# Mutations in a minibinder against a Rhizobium response regulatory domain

The target was a response regulatory domain-containing protein from an unclassified Rhizobium.

Target sequence: MLAEDAVIELGFNVVGIAASRDEVPPFGRIEVAFVDCNLLDGPTGPDIGRELATAAVTVVFMTANPEILGDGVPKALGVISKPLLPLELTTVIQFAVDSRNGMKAVAPSRFRTFV

Starting binder: GPEEMLAQLEEDFGGPLPEEFKERFRGMKPREARVFYLFTRIMFLAQALGMPVFLRPPEPEELDPDVLIELFERLVAQAEARRAQ

The two are predicted to dock like this:
Amino acid sequence: MLAEDAVIELGFNVVGIAASRDEVPPFGRIEVAFVDCNLLDGPTGPDIGRELATAAVTVVFMTANPEILGDGVPKALGVISKPLLPLELTTVIQFAVDSRNGMKAVAPSRFRTFV
Amino acid sequence: GPEEMLAQLEEDFGGPLPEEFKERFRGMKPREARVFYLFTRIMFLAQALGMPVFLRPPEPEELDPDVLIELFERLVAQAEARRAQ
């Protein structure tokens, strides 16, 4: 997959972004989520990510401090430390989408897989 | 143009972009470049602000790059509004 076609060729679109829990789209409309552990309204990301993963959303955590997730979050895909680097951006998305679709995927080097 | 978009991406990221990234971007067709630019802005702004990003397969109308551009412009504006607060 070429970087310039990543969004279109994978058939994934951005549903939304959220500054707080109440801005999260209905879980049934989400297939992949990139969840910061610290949102603008507080450190609610791990709980939000856990809820999404329980609802079968493919969850990737992003954080400056990935150790706060300990041994991981059940059913979540994994974690990568912020900042997501420019050349990493589409690779991480490809990995998450491929993993969700049951395809063989190589985790990016900075990614710590939970499942 | 592509150089203006790349300058904005460097501002959103908070640093220089790799030359490999910039060369790939300059090689994109105009509509693809605009879609990728806006998507990248969403990701860079969201991570700077601690905002989760949610994805799903597109609705049929969203296979049109012009529809994607409009949708992504609204998300960028949402992120920019939060940054201003």

All structures and binding outcomes described here were predicted by computer, and none was measured.

## Val53 to Ile and Phe54 to Asp

Mutating binder Val53 to Ile and Phe54 to Asp was predicted to impair binding severely. The original strand residues had made backbone hydrogen bonds to the target, with the ring against target Pro25, Ile30 and Ala33. The variant could not be placed reliably, possibly because this nonpolar patch disfavored a charge.

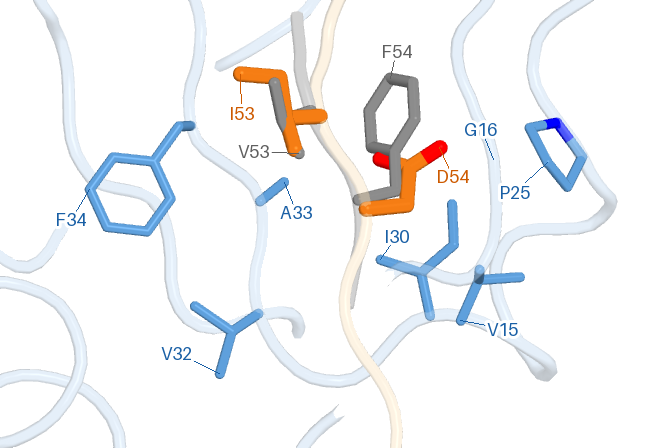
Val53 to Ile and Phe54 to Asp near target Pro25, Ile30 and Phe34, with old side chains gray, new ones orange and target residues blue. Here and below, any dashes link polar atoms that lie close in one sampled model; the text goes by what most predictions agree on, which may be fewer bonds.

## Pro57 to Arg and Leu71 to Arg

With Pro57 to Arg and Leu71 to Arg, the modelled interaction got stronger, and this variant replaced the starting binder as the best design so far. Leu71, in helix 4, had only grazed target Asn13, whereas arginine hydrogen-bonded to the target Val14 backbone, a possible source of the gain. Loop residue 57 kept target Glu31 but lost Phe12.

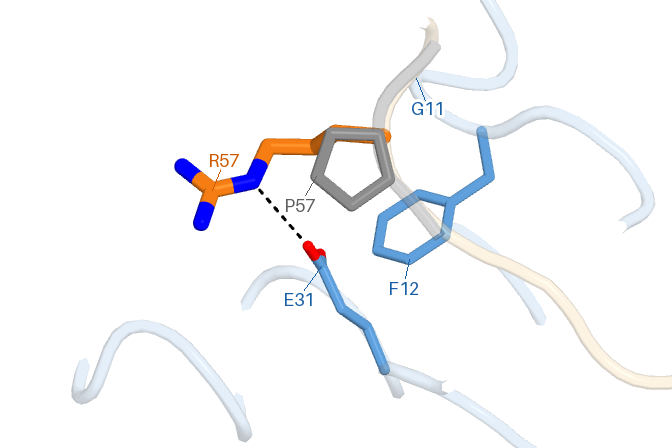
Pro57 to Arg beside target Gly11, Phe12 and Glu31.

## Leu17 to Phe and Leu49 to Ile

The variant carrying Leu17 to Phe and Leu49 to Ile was predicted to bind worse. Loop residue 17 now reached target Leu85 as well as Pro86, but binder Phe13 and Pro18 lost contact with that proline, suggesting crowding. Residue 49 still only brushed target Leu40.

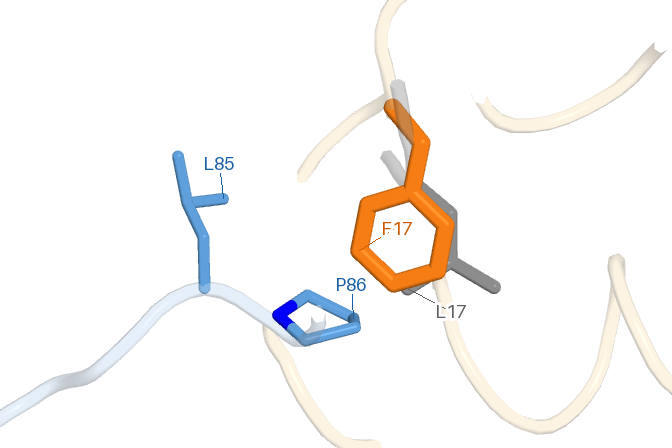
Leu17 to Phe beside target Leu85 and Pro86.

## Arg24 to Leu and Gln78 to Arg

Together, Arg24 to Leu and Gln78 to Arg were predicted to be harmful. Leu24, in helix 2, made faint contact with target Glu4, and Arg78, in helix 4, added a hydrogen bond to the target Ile17 backbone. Binder Thr40 lost target Leu89, but the contacts offered no clear explanation.

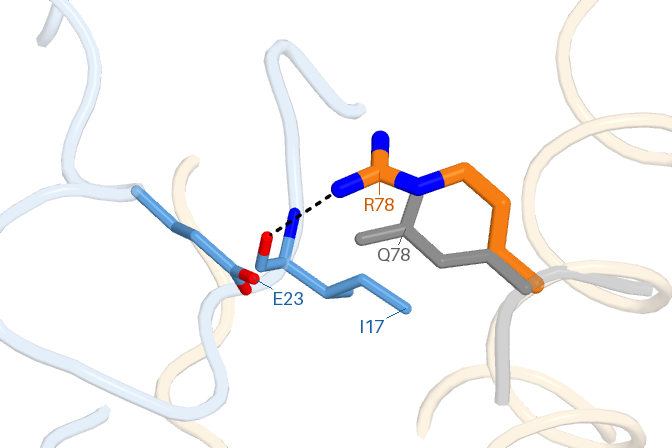
Gln78 to Arg near target Ile17 and Glu23.

## Leu68 to Val and Arg82 to Asn

Changing Leu68 to Val and Arg82 to Asn, both in helix 4, left predicted binding about the same, and neither was kept. Residue 68 drew back from target Asn13. Residue 82 lost its salt bridge to target Glu23 and touched Leu40 instead, so that charge pair appeared dispensable.

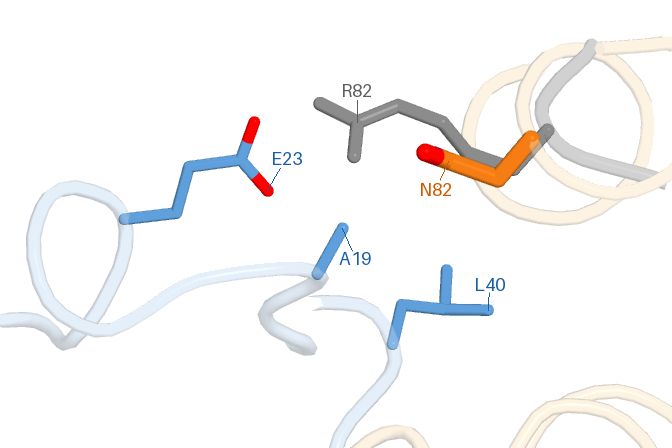
Arg82 to Asn near target Ala19, Glu23 and Leu40.

## Phe54 to His and Leu55 to Val

After the strand mutations Phe54 to His and Leu55 to Val, the modelled interaction got much weaker. Backbone pairing survived, but residue 54 lost target Ile17, Ala18, Val24 and Ala33, while the shorter Val55 no longer reached target Phe34 or Ile93. Poorer hydrophobic filling at either position could have been responsible.

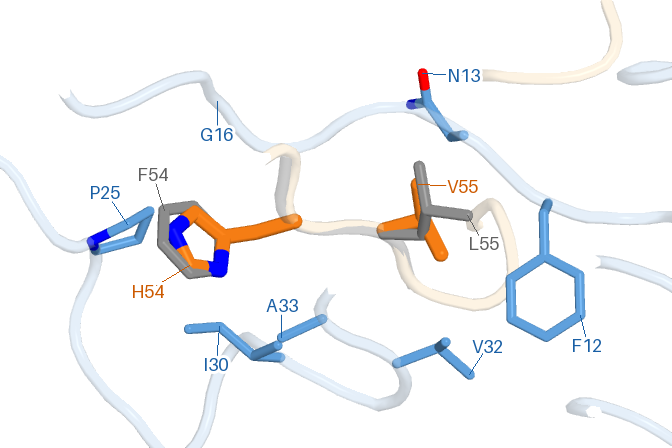
Phe54 to His and Leu55 to Val among target Phe12, Pro25, Ile30 and Val32.

## Leu55 to Lys and Leu68 to Met

Leu55 to Lys with Leu68 to Met was expected to give a far weaker binder. Lys55 hydrogen-bonded to the target Phe12 backbone but lost packing against Val14, Val32 and Ile93, and Met68 slipped away from target Asn13. A charge probably suited the leucine's hydrophobic site poorly.

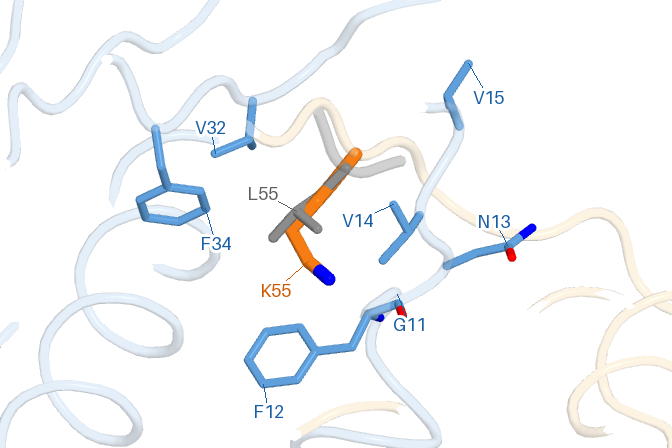
Leu55 to Lys among target Phe12, Val14, Val32 and Phe34.

## Pro52 to Phe and Leu63 to Lys

Pro52 to Phe and Leu63 to Lys were predicted to be harmless but brought no gain and were not retained. At the start of the strand, the ring kept target Val35 and Leu39 and added Asp36, Gly45 and Ile48. Loop residue 63 stayed off the interface, and binder Arg71 lost its hydrogen bond.

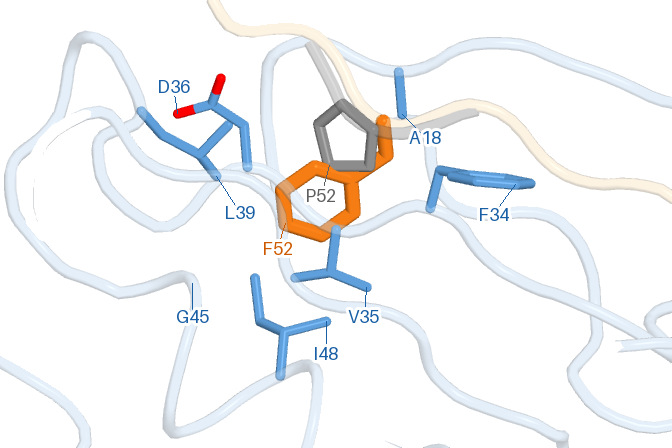
Pro52 to Phe near target Val35, Leu39 and Ile48.

## Arg24 to Leu and Pro52 to Ile

Combining Arg24 to Leu with Pro52 to Ile was predicted to improve binding, and both entered the best design so far. Ile52 added target Ile48 to its contacts, and neighboring Met51 gained a backbone hydrogen bond with target Asp36. Leu24 made no lasting contact. Since phenylalanine had also reached target Ile48, isoleucine's preference for strands may have mattered more, although its effect was not isolated.

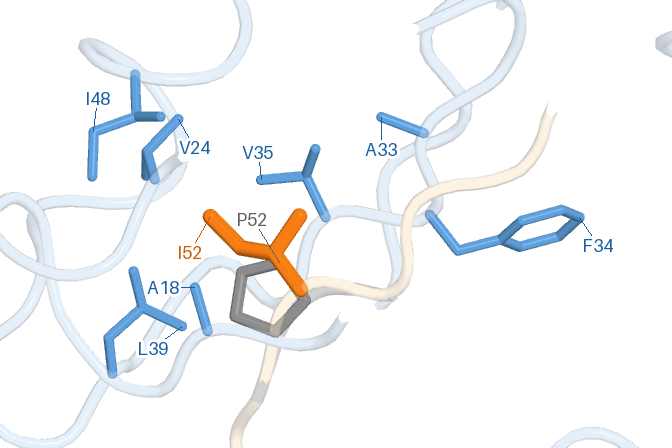
Pro52 to Ile near target Ala18, Val35, Leu39 and Ile48.

## Phe39 to Lys and Phe54 to Met

Replacing Phe39 with Lys and Phe54 with Met hardly altered the modelled interaction's strength, and the pair was set aside. Residue 39, in helix 3, traded nonpolar contacts for a hydrogen bond to the target Phe12 backbone. Met54 preserved most of the ring's contacts, suggesting that aromaticity was not essential.

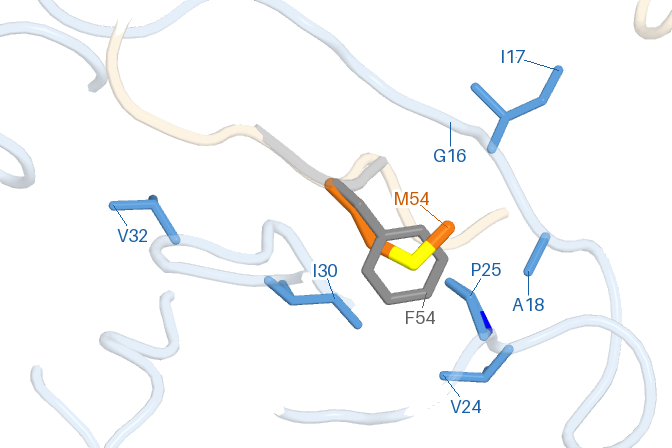
Phe54 to Met near target Ile17, Pro25 and Ile30.

## Met51 to Ile and Arg71 to Leu

The Met51 to Ile and Arg71 to Leu variant was predicted to bind worse. Loop residue 51 kept target Ile17 but lost Ala18, Ala19 and the backbone bond to Asp36. Leucine could not reproduce the arginine's hydrogen bonds to target Asn13 and Val14. Either loss might have contributed.

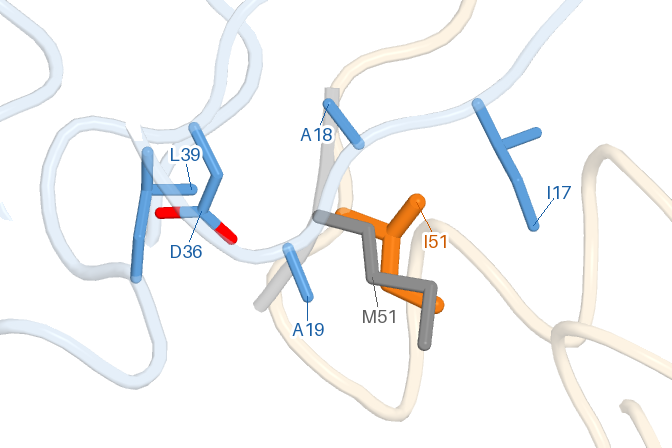
Met51 to Ile near target Ile17, Ala18, Ala19 and Asp36.

## Phe54 to Leu and Arg71 to Tyr

Phe54 to Leu and Arg71 to Tyr weakened the modelled interaction. Leu54 lost target Ile17, Ala18, Val24 and Ala33, while Tyr71 hydrogen-bonded to target Val15 in place of Asn13 and Val14. Reduced packing and shifted polar contacts were both plausible causes.

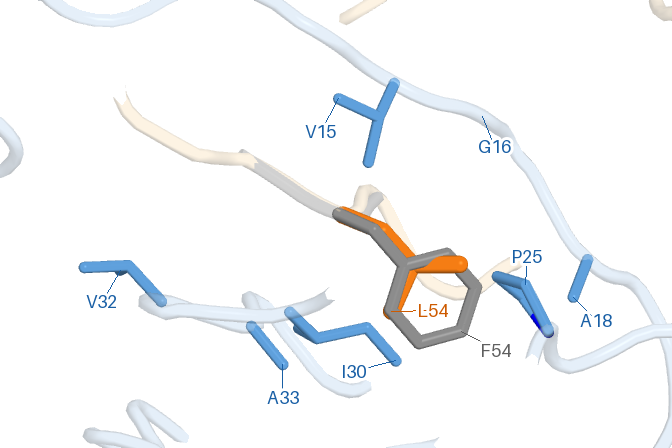
Phe54 to Leu near target Gly16, Pro25 and Ile30.

## Phe13 to Ile and Gln47 to Asn

Mutating Phe13 to Ile and Gln47 to Asn was predicted to impair binding. Residue 13, in helix 1, nearly lost target Pro86. In helix 3, Asn47 remained against target Lys82 but gave up Pro83 and the hydrogen bond to Leu84. Both changes may have loosened the hold on this target segment.

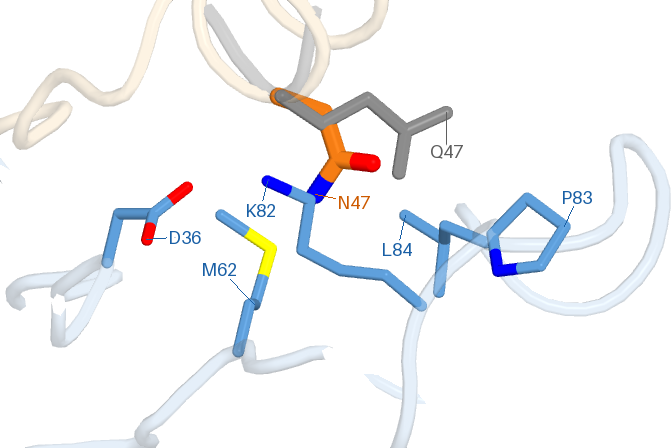
Gln47 to Asn beside target Lys82, Pro83 and Leu84.

## Arg57 to His and Phe72 to Tyr

With Arg57 to His and Phe72 to Tyr, the variant was expected to be a stronger binder and became the best design so far. His57 added contact with target Phe12 and a hydrogen bond to Glu31. Tyr72, in helix 4, still lay against target Val14 and now hydrogen-bonded to its backbone. Adding polar bonds without sacrificing packing probably helped.

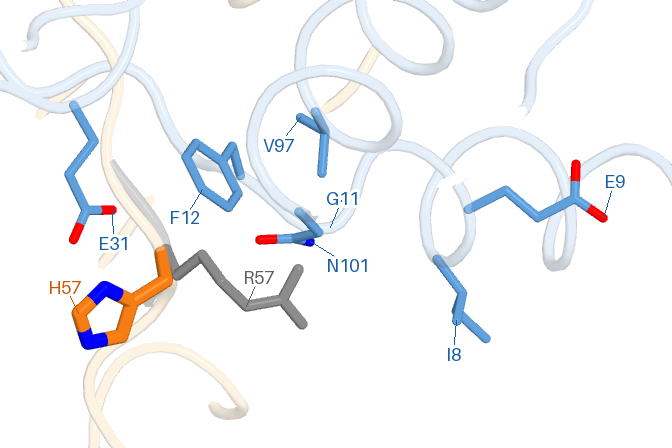
Arg57 to His near target Phe12 and Glu31.

## Gln47 to Asp and Leu49 to Phe

Gln47 to Asp and Leu49 to Phe were predicted to be roughly neutral and were not adopted. Unlike the similarly sized asparagine, Asp47 kept the contacts with target Lys82, Pro83 and Leu84, so length alone did not seem decisive. Phe49 had no stable target partner.

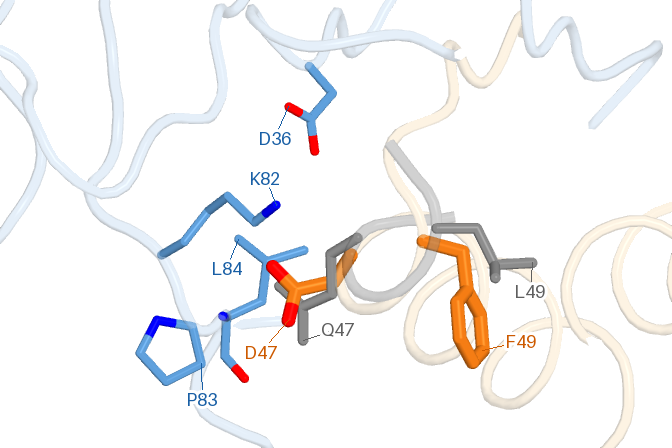
Gln47 to Asp and Leu49 to Phe with target Lys82, Pro83 and Leu84.

## Phe44 to Met and Phe54 to Gln

The Phe44 to Met and Phe54 to Gln variant was predicted to bind about equally well and was not carried forward. Met44, in helix 3, kept target Pro86 but lost Leu89. Gln54 preserved backbone pairing and contact with target Ile17, Pro25 and Ile30, suggesting that an uncharged polar side chain could serve.

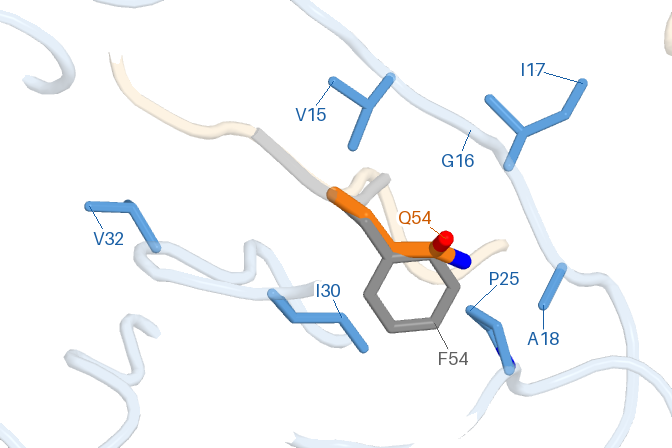
Phe54 to Gln near target Ile17, Pro25 and Ile30.

## Met43 to Phe and Leu45 to Ile

In helix 3, Met43 to Phe and Leu45 to Ile made little difference to predicted binding, and neither was kept. Phe43 added target Ile93 to Phe34 and Leu89, perhaps offset by binder Phe44 losing target Leu89. Residue 45 remained outside the interface.

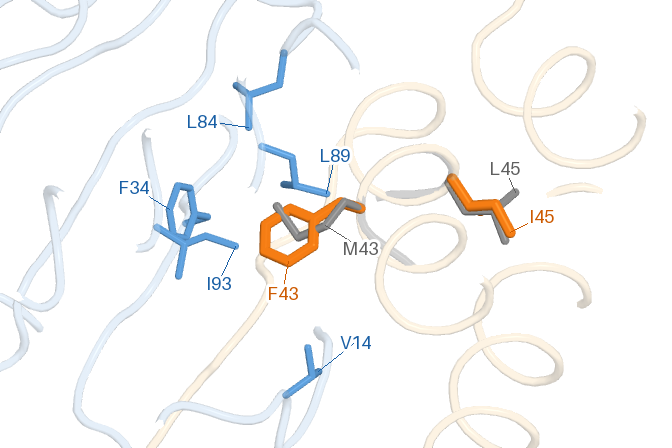
Met43 to Phe and Leu45 to Ile with target Phe34, Leu89 and Ile93.

## The design with Leu24, Ile52, His57, Arg71 and Tyr72

The best design overall carried Arg24 to Leu, Pro52 to Ile, Pro57 to His, Leu71 to Arg and Phe72 to Tyr. Its interface was modelled confidently, and it was predicted to bind far better than the starting binder.

Final binder: GPEEMLAQLEEDFGGPLPEEFKELFRGMKPREARVFYLFTRIMFLAQALGMIVFLRHPEPEELDPDVLIERYERLVAQAEARRAQ

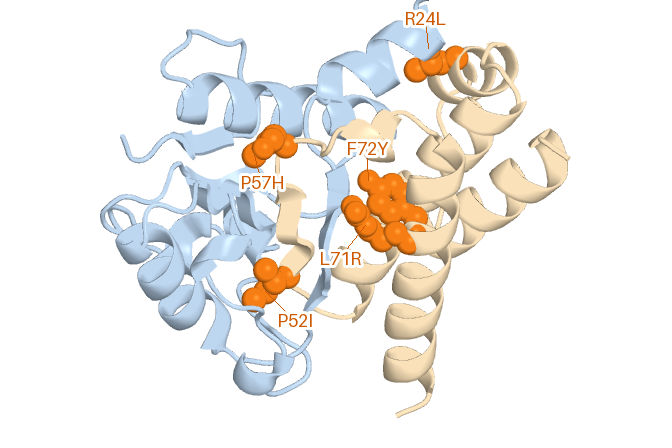
The final complex, with the target pale blue, the binder pale orange and mutated side chains as orange spheres.

Because mutations came in pairs, preferences at single positions remained inferences. The predictions favored a binder strand at residues 52 to 56 that paired with the target backbone and filled the adjacent hydrophobic sites, with Ile52 against target Val35, Leu39 and Ile48, and Leu55 reaching target Phe34 and Ile93. Position 54 accepted Phe, Met or Gln, all of which reached target Ile17.

Around the strand, the predictions favored hydrogen-bonding side chains at His57, Arg71 and Tyr72, an unbranched Met51, and continued contact of binder residues 13 and 47 with the target stretch from Lys82 to Pro86. They argued most strongly against variants that put a charge at 54 or 55 or shortened Leu55, and also against those that enlarged Leu17 or replaced Arg71.